Side-chain replacements in a minibinder against a YceI family protein

The target was a YceI family protein from Weeksellaceae.

Target sequence: MKNTVILILLLIYSLVPAQENTVEILGKTNVNTFKCTNSNIAKPAGSFSSEARLPVLQLKVQDFDCRNKMMTNDFRKILNAEQHPHFTVRFIEFKKNANSYYSAIVEVKILNRKRFYTVSFFENKNMLTGNETVRFSDFGIVPPTKMGGTIVVKDHLELTMRLKNL

Starting minibinder: NPPKFSKKTLKAIGLYVYQLLVQAQENDADPEIIDKLEELLDFLDKKIKKYDDDDDDDDDDDDDEKIKKMLEYVMEKLQQ

This is the structural model for those sequences.
């Protein structure tokens, strides 16, 4: 029994998944908060350690999950996943400001529109976490409504990126 | 002849069902119940849009009864 328990615990530790790159969009309606998450992000081209070739994230719109089928389908339709299958985040600048704190300039491309944001990143255990407020209107998107306008999605979104610092 | 649901009533039901869905997801309710709530919301949204189009082809009596039955079902299951 003791040896069996030790073997099971070792197997559990070996099954702990590696941390993954994620991009999370938190939005609000007049009723609730909702969250759409992409955890299936291809290994980015480039590296945070290379000033000449900073990372580029290609995010498949179809890989975002809003936990709710209706919201997930609406998210994919609004981003026109059929004609624009990718949402792109390109790092333009990545600069250390203090211990565990970085400043980045990122280009976000959604549909045919590009917008630039200054994003602060915090590093913990080789994971960079950055958050920035973006707006549907930055990309020419009108926030959706449901139930004849009774339910209204707000223009402001919180974009959270959790990225391996490799 | 029972009166049909007004547009105002459909919007109120839609808001209520949306709030039920939000609570059900936060409480990790049975996925079948979540699917039924989403189905009901989609049906309500489409019916409200038909109200705005002033389309006279609609058979509202059958739709109203469907809404009542679906709502009764989800309410009963959420009480468990």
């Amino acid at each position: 029994m003791k040896n069996t328990v030790i073997l099971i615990l070792l197997l559990i530790y070996s099954l702990v998944p590696a941390q993954e790159n994620t991009v999370e969009i938190l939005g609000k309606t007049n009723v609730n908060t909702f969250k759409c998450t992409n955890s299936n992000i291809a290994k980015p081209a480039g590296s945070f350690s290379s000033e000449a070739r900073l990372p580029v994230l290609q995010l498949k719109v179809q890989d975002f999950d809003c936990r709710n089928k209706m919201m997930t389908n609406d998210f994919r339709k609004i981003l026109n996943a059929e004609q624009h299958p990718h949402f792109t985040v390109r790092f333009i600048e990545f600069k250390k400001n203090a211990n565990s704190y970085y400043s980045a300039i990122v280009e976000v491309k959604i549909l045919n529109r590009k917008r630039f944001y200054t994003v602060s990143f915090f590093e913990n255990k080789n994971m960079l976490t950055g958050n920035e407020t973006v707006r549907f209107s930055d990309f020419g998107i009108v926030p959706p409504t449901k139930m004849g306008g009774t339910i209204v999605v707000k223009d402001h979104l919180e974009l959270t990126m959790r990225l391996k610092n490799l | 002849n029972p009166p049909k649901f007004s547009k105002k009533t459909l919007k109120a039901i839609g808001l209520y069902v949306y709030q039920l869905l939000v609570q059900a997801q936060e409480n990790d309710a049975d996925p079948e119940i979540i699917d039924k709530l989403e189905e009901l919301l989609d049906f309500l949204d489409k019916k409200i849009k038909k109200y705005d189009d002033d389309d006279d082809d609609d058979d509202d009596d059958d739709d109203d009864e469907k809404i009542k039955k679906m709502l009764e079902y989800v309410m009963e299951k959420l009480q468990q």

All structures and binding effects here are model predictions, and experiments might show something different.

The first mutant, K11E with Y18V and L44Y, was predicted to bind far worse than the starting design, which remained the reference. In that design, binder Tyr18 lay against target Val31, Asn32, Met70 and Ile151 and hydrogen-bonded to Asn32, a span that valine probably could not cover. The mutant also reversed the charge of binder Lys11, beside target Gly148, and enlarged binder Leu44, which rested on target Met147. It had no reliable bound pose.

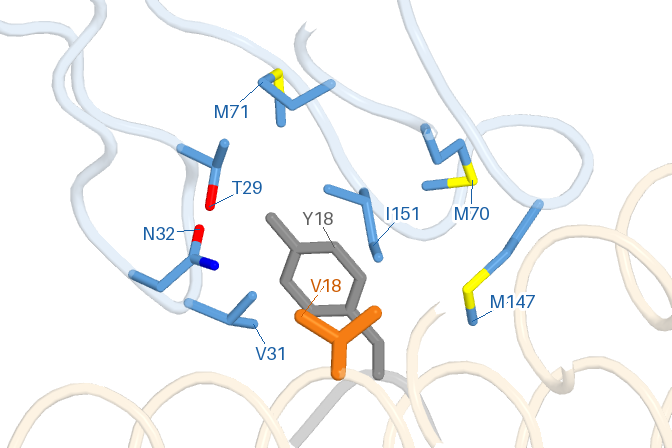
Y18V near target Val31, Asn32, Met70 and Ile151, with the old side chain in gray, the new one in orange and target residues in blue. Throughout, dashed lines are the polar contacts of just the one model drawn; the text counts only contacts that most of the models share.

Combining Y18F, D35S and L44H was predicted to weaken binding greatly. Phenylalanine kept the ring at binder position 18 but lacked the hydroxyl, serine could not reproduce binder Asp35's salt bridge with target Lys69, and histidine brought polarity to the contact with target Met147. The model could not place this mutant with confidence, leaving the cause unresolved.

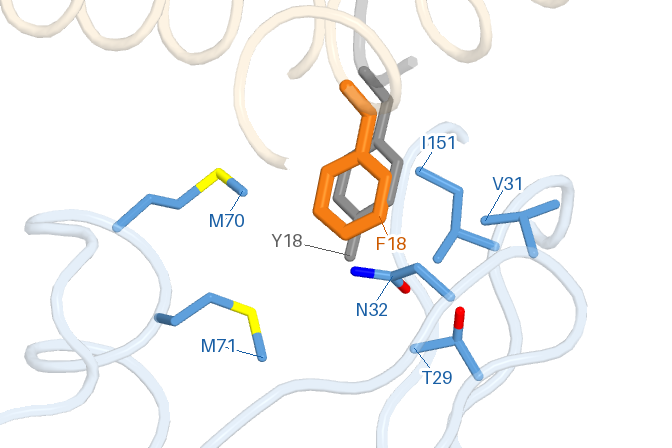
Y18F with target Val31, Asn32, Met70 and Ile151.

The K11D and D45E mutant was expected to be a much weaker binder. Binder Lys11 had leaned on target Gly148 and hydrogen-bonded to its backbone, whereas binder Asp45 had paired with target Lys146 and bonded to the backbone of Met147. No dependable complex emerged. Glutamate preserved the acid at position 45, so the short, oppositely charged aspartate at 11 was the likelier problem.

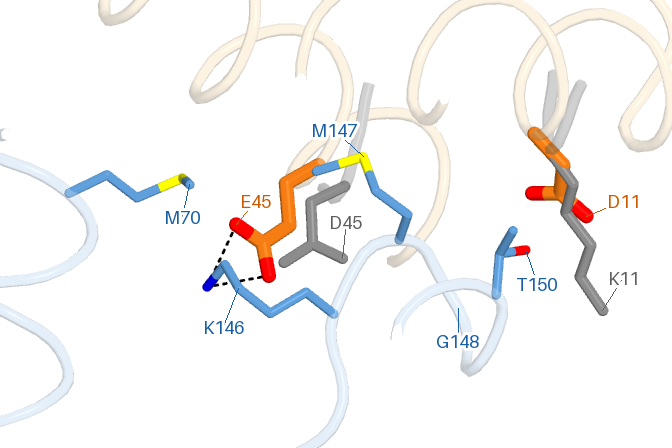
D45E and K11D beside target Lys146, Met147 and Gly148.

Pairing K11V with Y18F was predicted to be severely damaging, and the binding pose became uncertain. Valine had neither lysine's reach nor a side-chain donor for the backbone of target Gly148. That was plausibly a greater loss than the hydroxyl of binder Tyr18, though the two were not separated here.

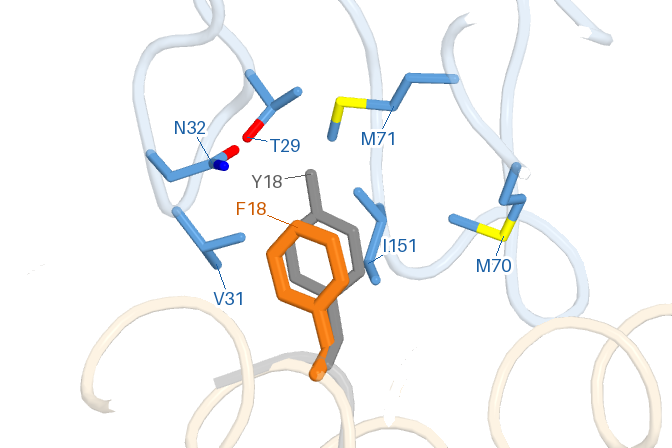
Y18F among target Val31, Asn32, Met70 and Ile151.

With D28N, E38D and D45L, the binder was predicted to bind far worse. These replacements removed the acids that had paired with target Arg67 and Lys146, and shortened binder Glu38, which had reached the backbone of target Lys69. Losing several polar anchors at once may explain why no convincing pose was found.

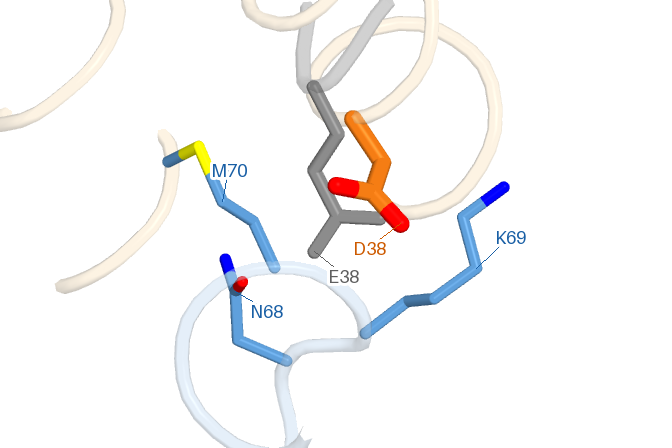
E38D next to target Asn68, Lys69 and Met70.

L15A together with D35L was predicted to weaken binding sharply. Alanine offered little of the surface that binder Leu15 had pressed against target Thr150, and leucine at 35 could not form a salt bridge with target Lys69. Without a credible complex, the two effects could not be told apart.

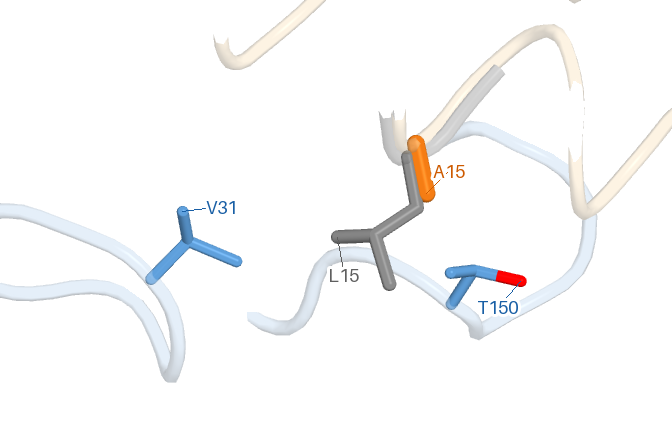
L15A near target Val31 and Thr150.

The mutant carrying Y18R and L44F was expected to be a far weaker binder, with no settled pose. Arginine put a charge where binder Tyr18 had met a largely nonpolar patch of the target, probably a poor exchange. Phenylalanine may also have been too bulky for the place binder Leu44 held against target Met147.

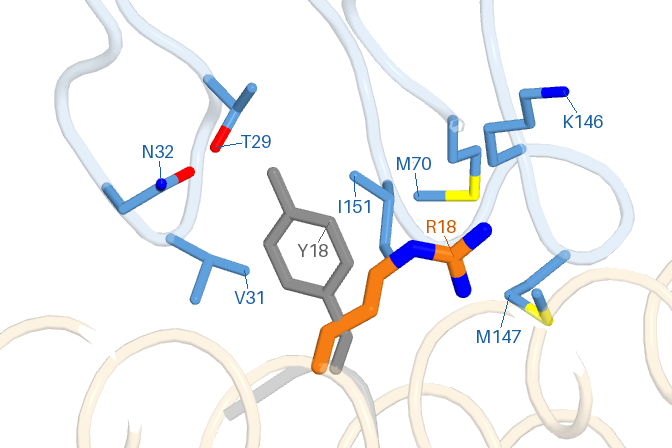
Y18R, overlaid on the reference pose, with target Val31, Asn32, Met70 and Ile151.

L21N and V22S were predicted to be tolerated, with binding about level with the reference, which was kept. Binder position 21 only grazed target Asn68 as either leucine or asparagine. Ser22 traded valine's packing on target Asn32 for a hydrogen bond to it, while binder Gln25 lost a bond to the backbone of target Arg67. Gains and losses may have roughly cancelled.

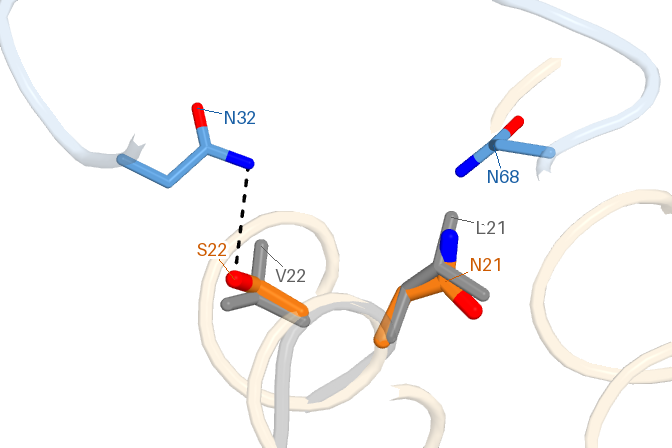
V22S and L21N with target Asn32 and Asn68.

The combination of G14V, L15W and I48S was predicted to be highly damaging. Binder Gly14 had only brushed target Met147 and Leu15 had fitted against target Thr150, so larger residues may have crowded the interface. Serine also withdrew the nonpolar surface that binder Ile48 had offered Met147. No trustworthy pose was available to check either idea.

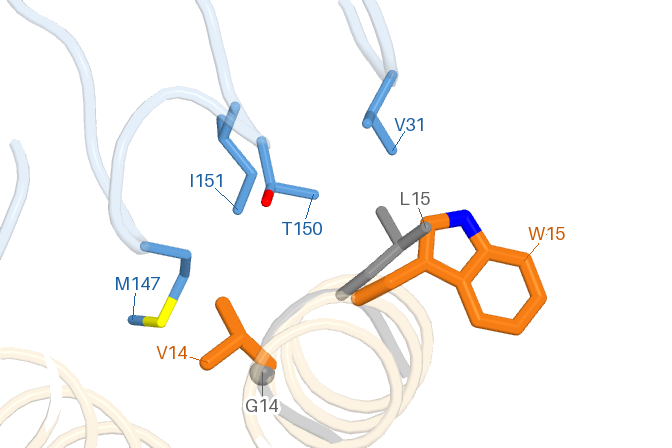
L15W and G14V, overlaid on the reference pose, near target Val31, Met147, Thr150 and Ile151.

A mutant with K11I, Y18L and Q25M was predicted to bind much worse and could not be placed reliably. Each replacement exchanged a hydrogen-bonding side chain for a nonpolar one, at the contacts with target Gly148, Asn32 and Arg67, respectively. Leucine also lacked the broad, flat face of binder Tyr18.

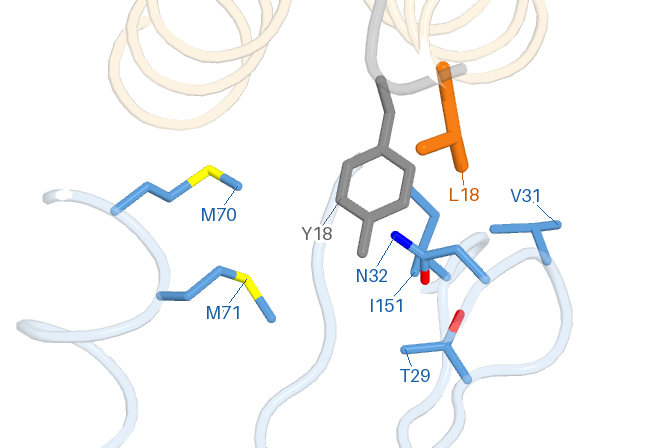
Y18L facing target Val31, Asn32, Met70 and Ile151.

Introducing K11R, Q19Y and I48F was predicted to weaken binding drastically, again leaving the pose in doubt. Arginine retained the charge near target Gly148 but changed the shape of the group carrying it. Rings replaced binder Gln19, which had skimmed target Val31, and Ile48, which had rested on target Met147. Added bulk at any of these sites might have spoiled the fit.

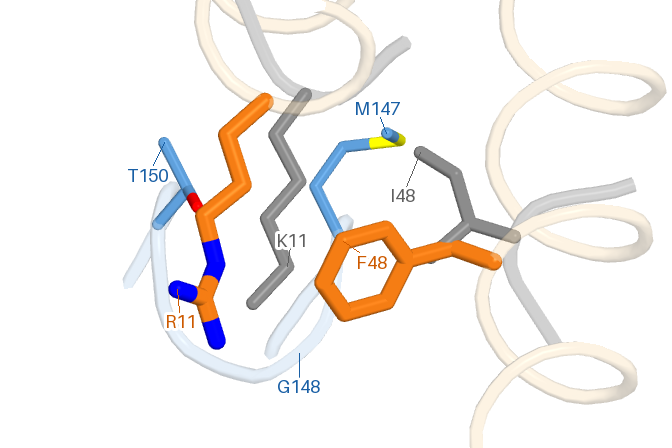
K11R and I48F around target Met147, Gly148 and Thr150.

The E38H, L41I and L44N mutant was expected to be a much weaker binder. Binder Glu38 had contacted target Asn68 and Lys69, Leu41 had touched both Met70 and Met147, and Leu44 had helped cover Met147. Different branching at 41 and a polar amide at 44 may have suited these methionines poorly, but no firm pose emerged to show it.

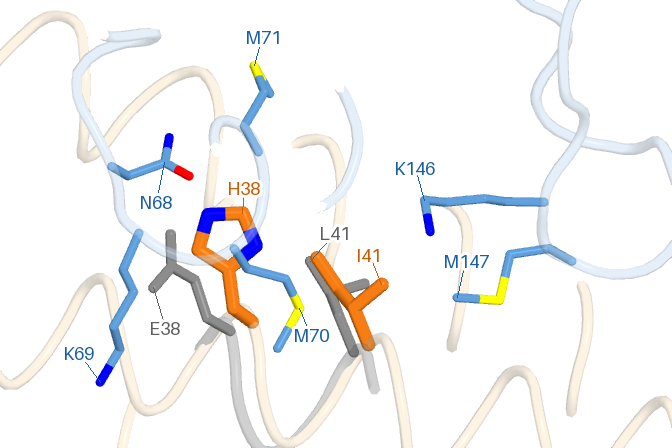
E38H and L41I near target Asn68, Lys69, Met70 and Met147.

Q19L with V22I was predicted to strengthen binding, and this mutant became the reference. Binder Leu19 made only glancing contact with target Val31, as glutamine had, and Ile22 lay against target Asn32, as valine had. Binder Gln25 lost a bond to the backbone of target Arg67. A little more nonpolar surface may have helped, but the contacts did not explain the gain.

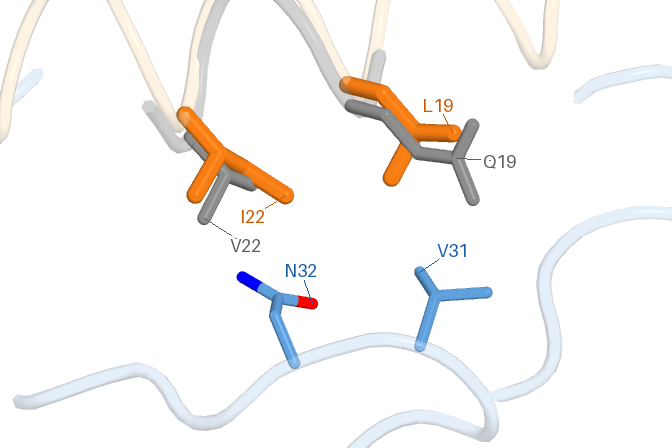
V22I and Q19L beside target Val31 and Asn32.

Adding L21Y, E38Y and D45E was predicted to be advantageous, and all were carried into a new reference. Binder Leu21 had made no lasting contact, but Tyr21 lay against target Asn68 and Met70 and hydrogen-bonded to the backbone of Lys69 and Met70. Binder Tyr38 gave up glutamate's bond to the Lys69 backbone, stayed against that residue, and reached target Met70 and Asn73, hydrogen-bonding to the latter. Binder Glu45 kept the bond to the backbone of target Met147, but packed against Lys146 instead of forming a salt bridge.

Elsewhere, binder Leu15 gained contact with target Ile151 and Leu19 with Val31, while Ile22 left Asn32 and Asp35 lost its salt bridge to Lys69. The tyrosines, each combining a packing surface with a hydrogen-bonding tip, plausibly outweighed the losses, although no replacement was tested alone.

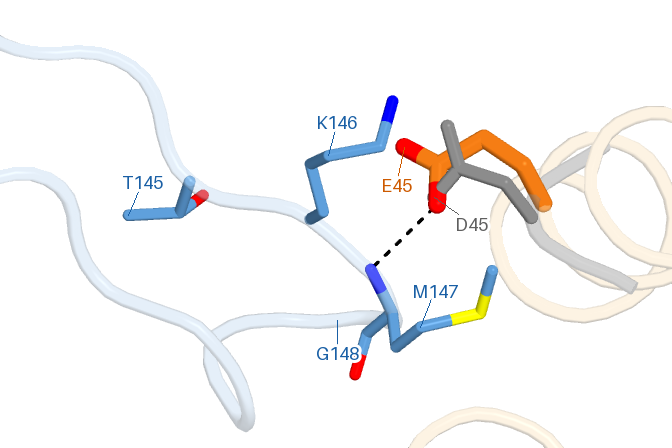
D45E alongside target Thr145, Lys146, Met147 and Gly148.

Y18F and L41M were predicted to leave binding about the same, so the reference stood. Binder Phe18 lost the hydrogen bond to target Asn32 but kept the ring's packing, which by then included Met71. Binder Met41 touched target Met70 and Met147 as leucine had, although Glu45 no longer packed on Met147. The ring therefore seemed to matter more than its hydroxyl, suggesting that the earlier Y18F mutants had suffered mainly from their other replacements.

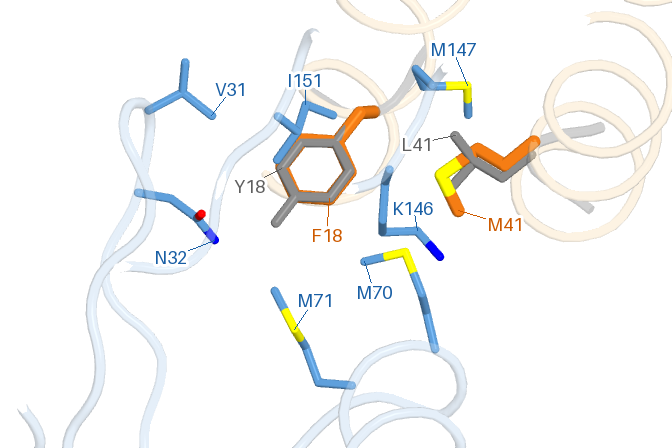
Y18F and L41M with target Asn32, Met70, Met71 and Met147.

Y18F with L41K was predicted to bind far worse than the reference. Binder Phe18 kept its packing and also touched target Lys146, and Glu45 again lost its packing on Met147. Binder Lys41 still reached both methionines, but brought a positive charge close to target Lys146. Only position 41 differed from the preceding mutant, which implicated the lysine, probably through repulsion and the cost of placing a charge among nonpolar groups.

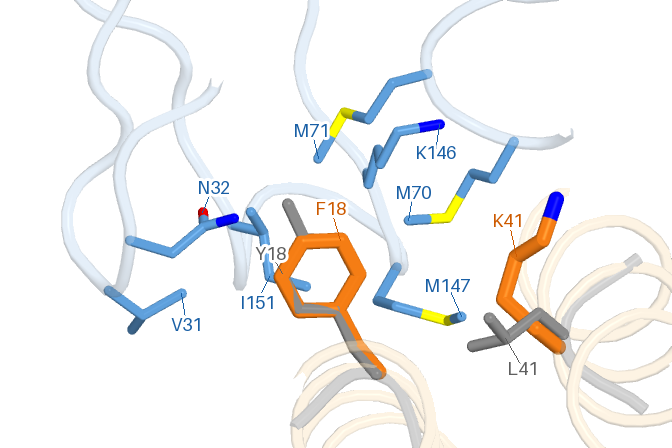
Y18F and L41K with target Met70, Lys146 and Met147.

The Q25N, D59Q and D62K mutant was expected to be a stronger binder and took over as the reference. Binder Asn25 rested on target Asn68 as glutamine had, and Tyr18 gained contact with target Lys146. Positions 59 and 62, in the binder's third helix, had no steady contact with the target before or after. Making this acidic stretch less negative may have helped indirectly, but the contacts offered little explanation.

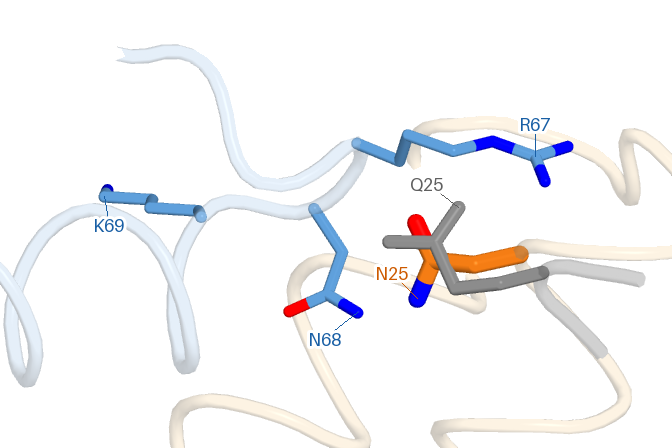
Q25N near target Arg67, Asn68 and Lys69.

This mutant was the best design overall, carrying Q19L, L21Y, V22I, Q25N, E38Y, D45E, D59Q and D62K. It was predicted to bind far better than the starting design, with a confidently modelled interface.

Final minibinder: NPPKFSKKTLKAIGLYVYLLYIQANENDADPEIIDKLYELLDFLEKKIKKYDDDDDDDQDDKDDEKIKKMLEYVMEKLQQ

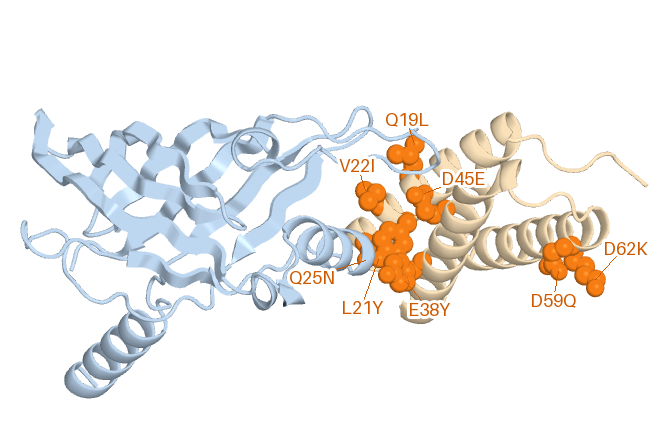
The final complex, with the target in pale blue, the binder in pale orange and side chains that differ from the start as orange spheres.

Against this target, the predictions favored an aromatic ring at binder position 18, spread across target Val31, Asn32, Met70, Met71 and Ile151, with the hydroxyl apparently optional. They favored tyrosines at 21 and 38, introduced together, to flank target Met70 and hydrogen-bond nearby. Binder Leu15 and Leu19 supplied nonpolar contact with target Val31, with Leu15 also reaching Thr150 and Ile151, while Asn25 met target Asn68. Around target Met147, the favored arrangement was aliphatic side chains at binder positions 44 and 48 and an acid at 45 bonding to the target backbone. Binder Lys11 held the backbone of target Gly148.

The clearest thing to avoid was a positive charge at binder position 41, where leucine or methionine was predicted to fit. Every mutant that replaced binder Lys11, Leu15, Leu44 or Ile48, or removed the ring at 18, was also predicted to bind far worse. Those replacements always came with others, so the predictions favored keeping these residues without showing that each was essential.